Redesigning a Minibinder Against an Acyl Carrier Protein

The target is an acyl carrier protein from Actinomycetes, one of a family that holds growing acyl chains during biosynthesis. Its site combines a hydrophobic helical patch with neighboring tyrosines and acidic residues. Every structure and effect on binding reported here is a computational prediction, not measured by experiment.

Target sequence: MTTTVNETAHLTAQLTATALTELVVSIYRDTLGVADLDEQSDFYEWGGDSLTAFRITARLEEALGAEVPVALVFAYPSPADLADVVHADFVQA

Starting binder, a helical protein of 85 residues: SRSYEELAERIYRLSEREARRYGVSEEDFEEIFDRFLRSFFGPGTRERVLKAIIEGPDASYERFLESLIEAFVEEVREFRRERAQ

Computed backbone of the complex, before any changes:
């Protein structure tokens, strides 16, 4: 079995907005303990609070190797909106 | 009408009130609050976030403020636990 290095490196080296959105959805689901949350789900409506917001940013920081201020979770409370803001900041850095 | 100065003042006053409720001195409040703001907003996002909140719907503004104060209260509680050593 041969793993295609270009495909792996492409996915690993390029965090697309879509891939980042999927990561954020996964983190929201794990942190909030819900399976049906999707990229348009509102953090507050799904039971998010300050402690879960800090957990979300810690997970994102670990995955991305860059700071993700908790204010972004509160200001952009869907995974799609948060991922878009983070992707723009991360790509330009 | 909403402004950056008005929101900043509300954040300060509400946070100071919470700190007093937990018995935190004015001197300690200034230290905790400054550290909290730097951590909560991080570098380079404060103006953008506050602008989005000020220009957004009333419900989002109030949810953001409530969440910020809740996060600050958690910082105050952690500060007190460290001092209880």
């Amino acid at each position: 079995m041969t793993t295609t290095v270009n495909e792996t490196a492409h996915l690993t080296a390029q965090l697309t907005a879509t891939a980042l959105t999927e990561l954020v959805v996964s983190i929201y689901r794990d942190t909030l303990g819900v399976a049906d949350l999707d990229e348009q789900s509102d953090f507050y409506e799904w039971g998010g609070d300050s402690l879960t917001a800090f957990r979300i940013t810690a997970r994102l920081e670990e995955a991305l190797g860059a700071e993700v201020p908790v204010a972004l979770v509160f200001a952009y409370p869907s995974p799609a909106d948060l991922a878009d803001v983070v992707h723009a900041d991360f790509v330009q850095a | 009408s909403r402004s950056y100065e008005e929101l900043a003042e509300r954040i300060y006053r509400l946070s100071e009130r919470e700190a007093r409720r937990y018995g935190v001195s004015e001197e300690d409040f200034e230290e905790i609050f400054d550290r909290f703001l730097r951590s909560f907003f991080g570098p380079g996002t404060r103006e953008r976030v506050l602008k989005a909140i000020i220009e957004g719907p009333d419900a989002s503004y109030e949810r953001f403020l409530e969440s910020l104060i809740e996060a600050f209260v958690e910082e105050v509680r952690e500060f007190r636990r460290e001092r209880a050593q």

At the outset, binder Phe40, Phe41, Val49, Ile53 and Phe64 cover the patch formed by target Val70, Ala71, Phe74 and Ala75. Each candidate is made from the best design so far, the incumbent, and compared with it. Mutations are always in the binder, and target residues are identified as such.

1. Ser60→Lys + Arg63→Leu alters helix 4. Ser60 has no steady partner, while Arg63 forms a salt bridge with target Asp42 and rests against target Tyr44. The calculation favors the pair, and this candidate becomes the incumbent. Leu63 keeps the tyrosine contact, and Lys60 reaches target Pro77. A nonpolar side chain beside the aromatic ring may compensate for the lost salt bridge, although neither mutation is tested alone.

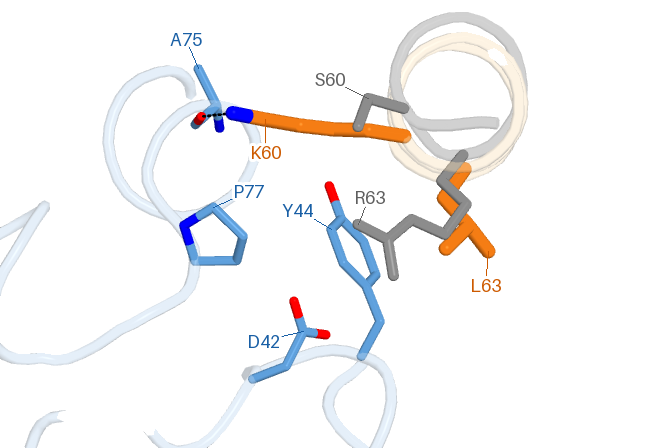
Ser60→Lys + Arg63→Leu, with old side chains in gray, new ones in orange, and target Asp42, Tyr44, Ala75 and Pro77 in blue. Throughout, dashed lines are the polar contacts of just the one model drawn; some don't hold up in repeat predictions, and the text doesn't count them.

2. In Ala52→Pro + Gly56→Leu + Ser67→Asn, the original alanine touches target Tyr76, the glycine has no steady contact, and the serine meets target Phe74 and makes a backbone hydrogen bond with target Ser50. Predicted binding is stronger, and all three are kept. Pro52 lies against target Ala75 and Tyr76, and Leu56 against target Tyr44. Asn67 fits among target Asp49, Ser50 and Phe74, hydrogen-bonding to the Ser50 backbone. Broader coverage of the site probably explains the gain.

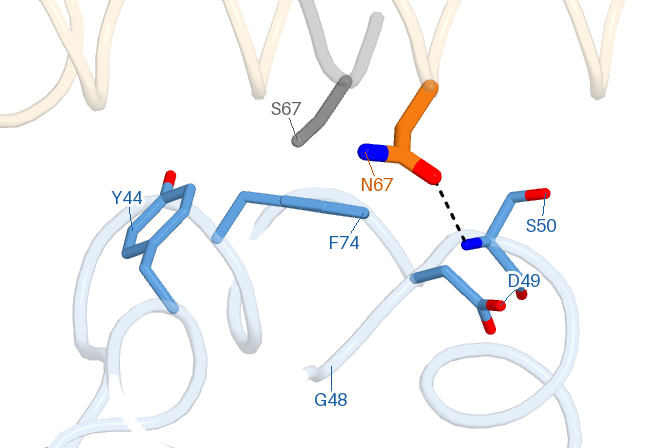
Ser67→Asn beside target Asp49, Ser50 and Phe74.

3. Arg48→Glu + Lys51→Glu + Leu56→Gly changes helix 3 and the following loop. Arg48 pairs with target Asp89 and contacts target Tyr76 and Val85, Lys51 has no steady partner, and Leu56 covers target Tyr44. The candidate is strongly disfavored by the calculation and is discarded. No reliable bound arrangement emerges, so contacts cannot explain the result. Lost leucine packing and added negative charge near an acidic target are both possible causes.

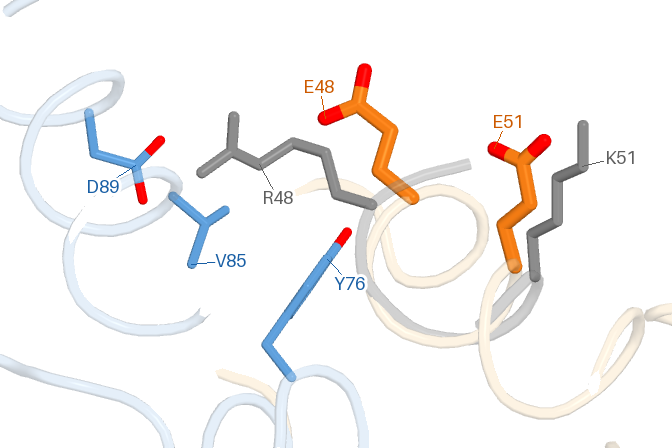
Arg48→Glu + Lys51→Glu with target Tyr76, Val85 and Asp89.

4. Arg17→Glu + Arg48→Glu pairs the same charge reversal beside target Asp89 with another in helix 1, off the interface. The mutations are predicted to stabilize the complex and are carried forward. Glu48 retains the backbone hydrogen bond with target Tyr76 but gives up the salt bridge and the contact with target Val85. These losses do not explain the gain, though they suggest that Arg48 is dispensable.

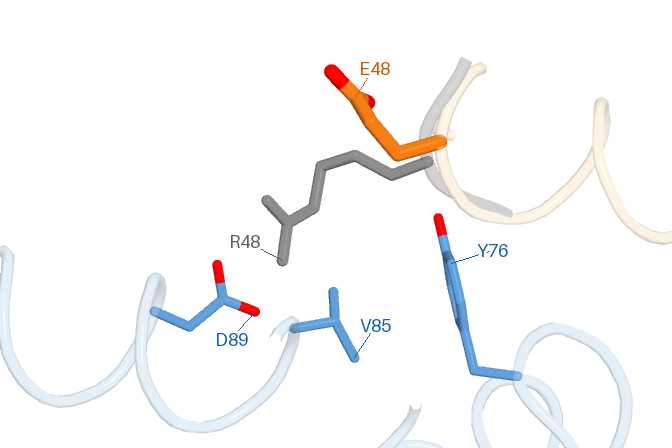
Arg48→Glu near target Tyr76, Val85 and Asp89.

5. Thr45→Arg + Lys51→Glu replaces a loop residue and a helix 3 residue, neither in steady contact with the target. Predicted binding is essentially unchanged, and the incumbent stays. Arg45 gains a salt bridge to target Asp89, while Glu48 loses its bond with target Tyr76, perhaps an even trade. With glutamate now tolerated at both 48 and 51 in separate designs, removal of Leu56 becomes the leading suspect in candidate 3.

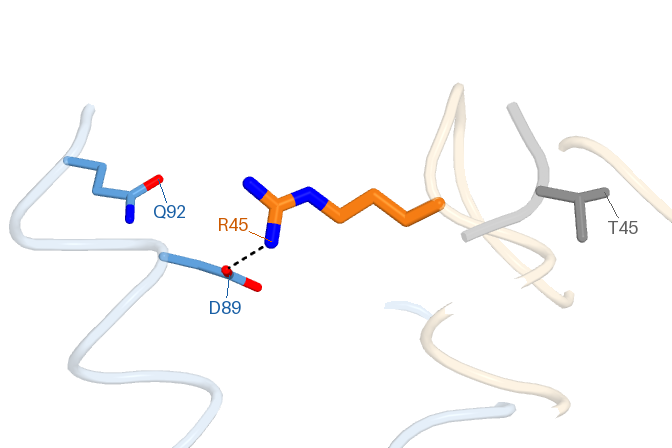
Thr45→Arg with target Asp89 and Gln92.

6. Ile53→Val + Phe64→Tyr changes two residues that press against target Phe74, with Ile53 also touching target Ala75. Predicted binding is much weaker, and neither is kept. The binder cannot be placed with confidence. Shortening the isoleucine may leave a cavity, and the tyrosine may bring a hydroxyl into nonpolar surroundings, but the effects cannot be separated.

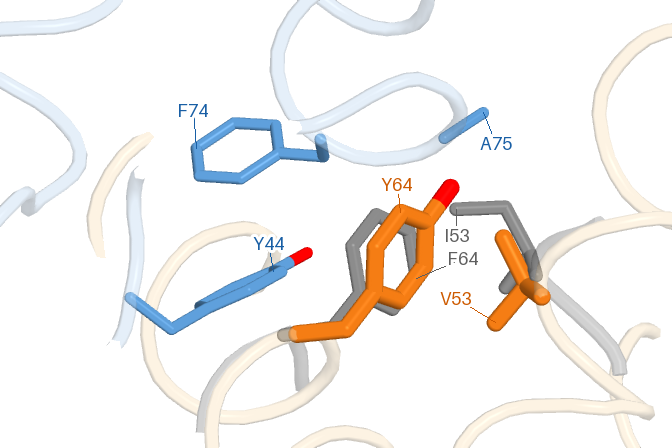
Ile53→Val + Phe64→Tyr beside target Tyr44, Phe74 and Ala75.

7. Tyr22→Arg + Lys60→Ser + Asn67→Ser combines a change outside the interface with two reversions. In the incumbent, Lys60 lies on target Tyr44 and forms salt bridges with target Asp42 and Glu45, while Asn67 bonds to the backbone of target Ser50. The set is predicted to destabilize the complex greatly and is dropped. The serines retain some packing but lose these polar interactions, probably because they are too short. A new hydrogen bond from binder Glu70 to target Ser50 appears insufficient compensation.

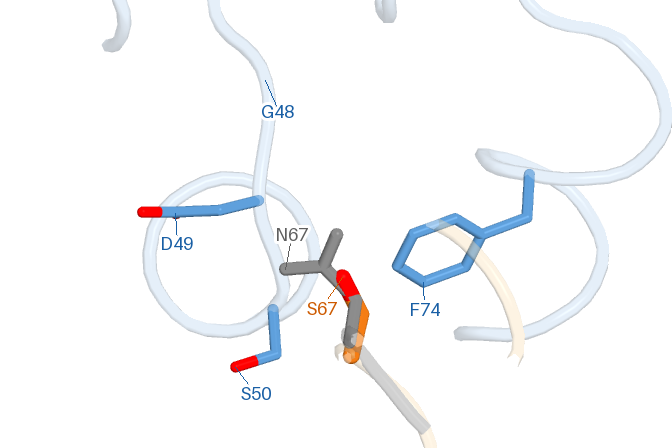
Asn67→Ser with target Gly48, Asp49, Ser50 and Phe74.

8. Pro43→Glu + Thr45→Ser + Lys60→Tyr replaces two loop residues without steady contacts, along with the lysine that bridges target Asp42 and Glu45. The calculation disfavors this candidate, so the incumbent stands. Tyr60 hydrogen-bonds to target Asp42 and leans on target Tyr44, but a neutral ring cannot form salt bridges. This acidic corner seems to prefer a positive charge, although losing the loop proline may also matter.

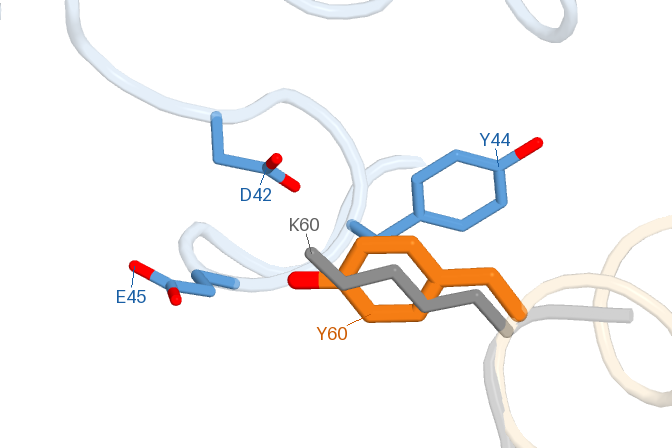
Lys60→Tyr beside target Asp42, Tyr44 and Glu45.

9. Phe40→Trp + Phe64→Val + Glu70→Asp involves helices 2 and 4. Phe40 sits against target Val70, Ala71 and Phe74, with backbone hydrogen bonds to the valine and alanine. Phe64 also meets target Phe74, and Glu70 only grazes target Ser50. Predicted binding is far weaker, and the candidate is rejected. Without a dependable model of the complex, one can only infer that enlarging one phenylalanine and shrinking the other spoils the fit around the target ring.

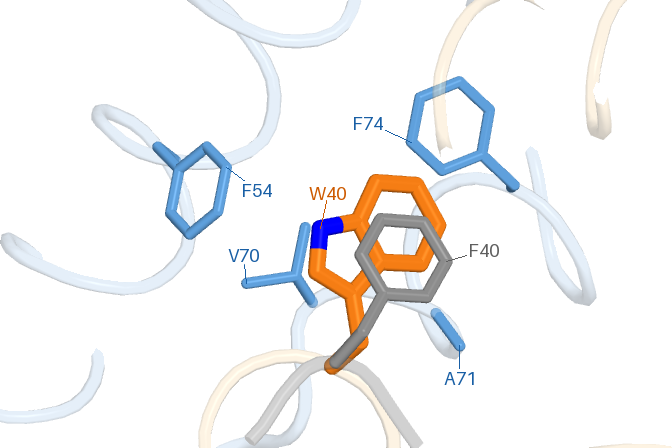
Phe40→Trp among target Phe54, Val70, Ala71 and Phe74.

10. In Glu48→Pro + Ile54→Val + Leu56→Gln, the glutamate has a backbone hydrogen bond with target Tyr76, the isoleucine has no steady partner, and the leucine covers target Tyr44. The combination is predicted to destabilize the complex and is set aside. Pro48 merely brushes target Tyr76, while Gln56 hydrogen-bonds to target Tyr44 and the backbone of target Phe74. Since polar groups must shed water to form such bonds, these may not repay the lost hydrophobic packing.

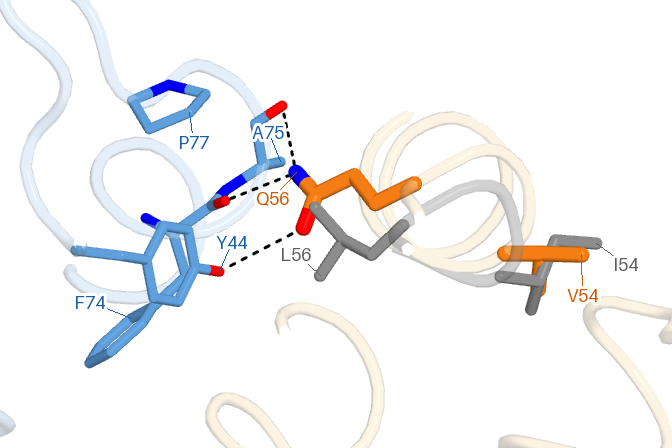
Ile54→Val + Leu56→Gln with target Tyr44, Phe74, Ala75 and Pro77.

11. Glu31→Arg + Arg46→Glu + Leu56→Phe changes a noncontacting residue in helix 2, an arginine now paired with target Asp89, and the leucine on target Tyr44. Predicted binding weakens, leaving the incumbent in place. Phe56 reaches target Tyr44 and Ala75, but Glu46 cannot keep the salt bridge. Elsewhere, Ile53 leaves target Phe74, Lys60 loses its bridge to target Glu45, and Phe40 loses its bond to target Val70. The bulkier ring may shift the binder, with the charge reversal adding to the cost.

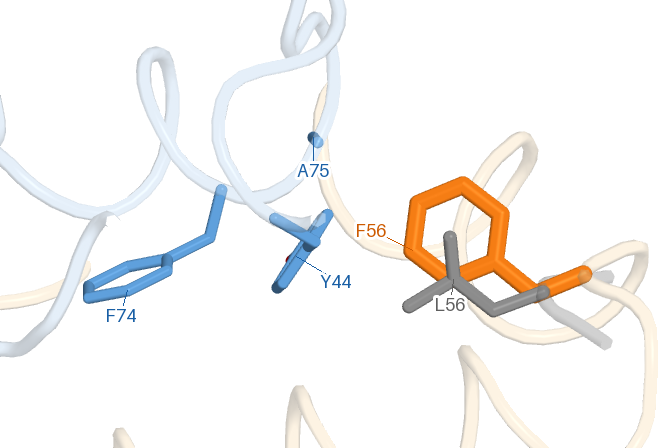
Leu56→Phe beside target Tyr44, Phe74 and Ala75.

12. Thr45→Arg + Arg46→Leu + Val49→Ile centers on the start of helix 3. Thr45 has no steady contact, Arg46 pairs with target Asp89, and Val49 only skims target Ala71, Leu72 and Ala75. Favored by the calculation, this candidate becomes the incumbent. Arg45 takes over the salt bridge, and Ile49 settles against target Ala71 and Leu72, though Glu48 loses its bond with target Tyr76. Isoleucine's extra carbon plausibly fills a gap, but its contribution is not isolated.

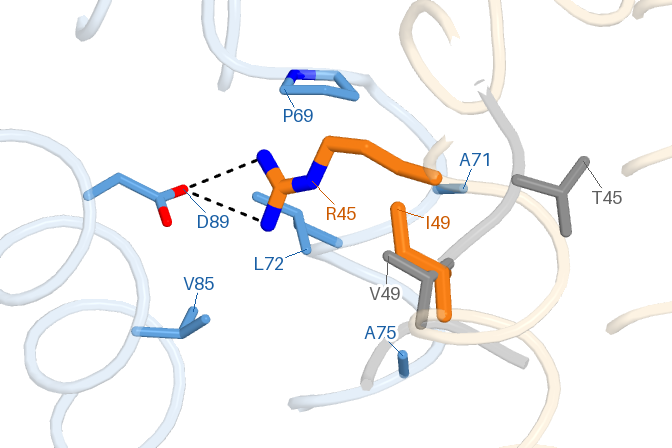
Thr45→Arg + Val49→Ile with target Ala71, Leu72, Ala75 and Asp89.

13. Lys60→Thr + Asn67→Ser replaces the partner of target Asp42 and Glu45 and the residue bonded to the backbone of target Ser50. The calculation strongly disfavors the pair, and neither is adopted. Thr60 touches only target Tyr44, and Ser67 loses the backbone bond. Leu63 and Ile53 also part from target Tyr44 and Phe74, respectively. The resemblance to candidate 7 suggests that the longer polar side chains matter at one or both positions.

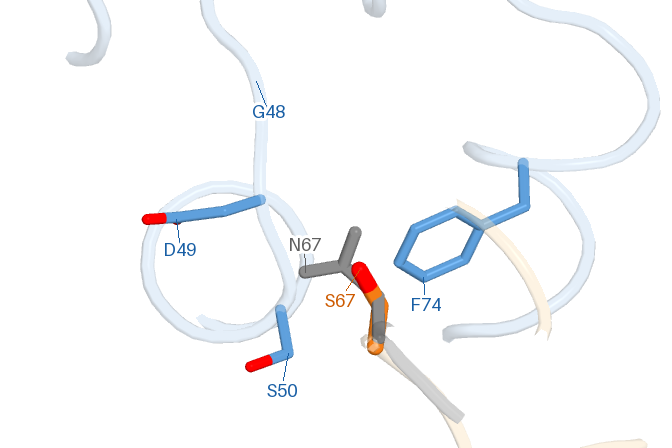
Asn67→Ser near target Gly48, Asp49, Ser50 and Phe74.

14. Glu16→Arg + Glu31→Arg + Leu37→Val alters residues in helices 1 and 2 that make no steady target contact. The calculation finds little difference, and the incumbent is retained. None of the replacements engages the target, which probably explains the tolerance, although Ile53 slips away from target Phe74.

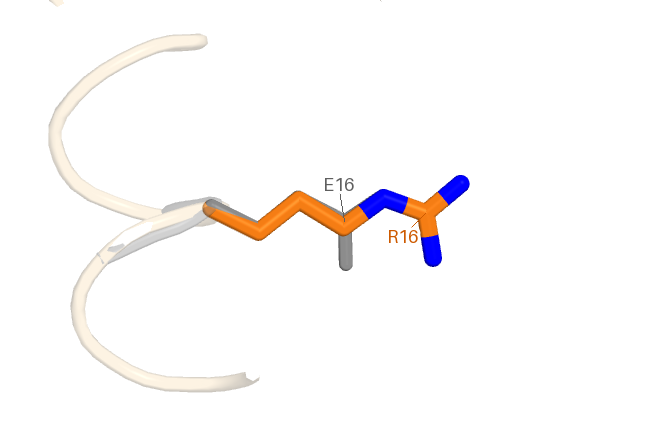
Glu16→Arg, with no target residue close enough to be drawn.

15. Phe64→Tyr + Ala71→Thr modifies helix 4, where Phe64 contacts target Phe74 and the binder's own Ala71 lightly touches target Ser50. The pair is predicted to destabilize the complex severely and is discarded. No trustworthy binding geometry results. Tyr64 is shared with candidate 6, which casts suspicion on its hydroxyl, though the branched threonine could also disturb the helix.

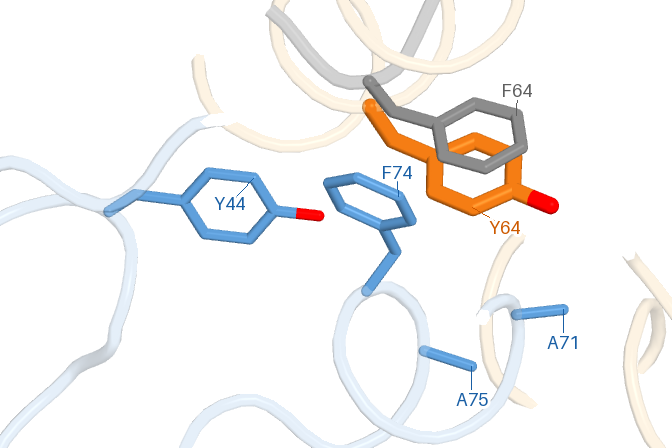
Phe64→Tyr with target Tyr44, Ala71, Phe74 and Ala75.

16. In Ser39→Glu + Phe40→Tyr + Ile49→Met, the serine grazes target Pro69, the phenylalanine covers target Val70, Ala71 and Phe74, and the isoleucine meets target Ala71 and Leu72. Predicted binding is weaker, so the incumbent remains. Glu39 has no steady partner, but Tyr40 and Met49 preserve the old contacts, adding a hydrogen bond to target Ser50 and packing against target Pro69, respectively. The contacts do not explain the decline; burying a hydroxyl or ordering a flexible methionine may be costly.

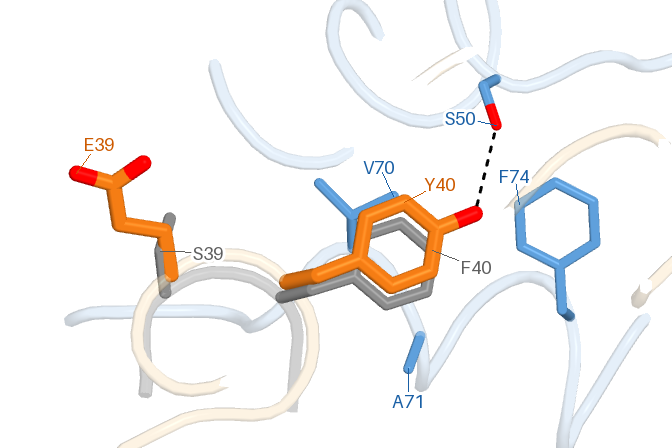
Ser39→Glu + Phe40→Tyr beside target Ser50, Val70, Ala71 and Phe74.

The best design overall is candidate 12, which also carries the mutations of candidates 1, 2 and 4. Its interface is confidently modelled, and its predicted binding is much stronger than that of the starting design.

Final sequence: SRSYEELAERIYRLSEEEARRYGVSEEDFEEIFDRFLRSFFGPGRLEEILKPIIELPDAKYELFLENLIEAFVEEVREFRRERAQ

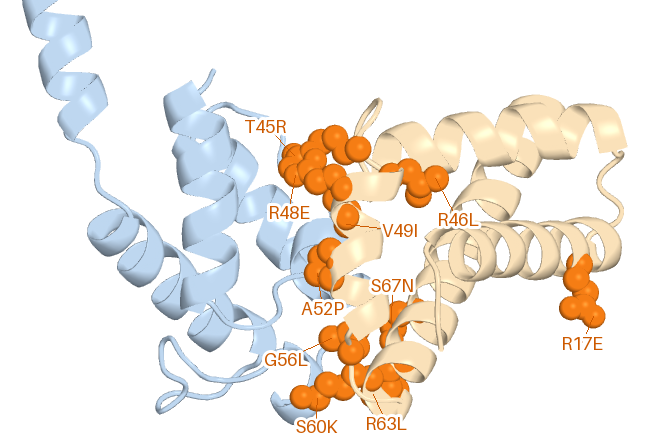
The final complex, with the target in pale blue, the binder in pale orange, and side chains that differ from the start as orange spheres.

Against this target, the predictions favor a closely fitted hydrophobic center. Binder Phe40 and Phe64 meet target Phe74, while Phe41, Ile49, Pro52 and Ile53 cover target Ala71, Leu72, Ala75 and Tyr76. Leucines at binder positions 56 and 63 suit target Tyr44. Around this center, the favored polar side chains are those that reach specific partners: Lys60 for target Asp42 and Glu45, Asn67 for the backbone of target Ser50, and an arginine at 45 or 46 for target Asp89.

Because the mutations come in groups, the cautions are inferences. The predictions argue against adding hydroxyls to binder Phe40 and Phe64 or changing their size, shortening the side chains at 60 and 67 together, and replacing Leu56 with a tiny, polar or aromatic residue. They favor preserving the nonpolar fit over adding hydrogen bonds at its expense.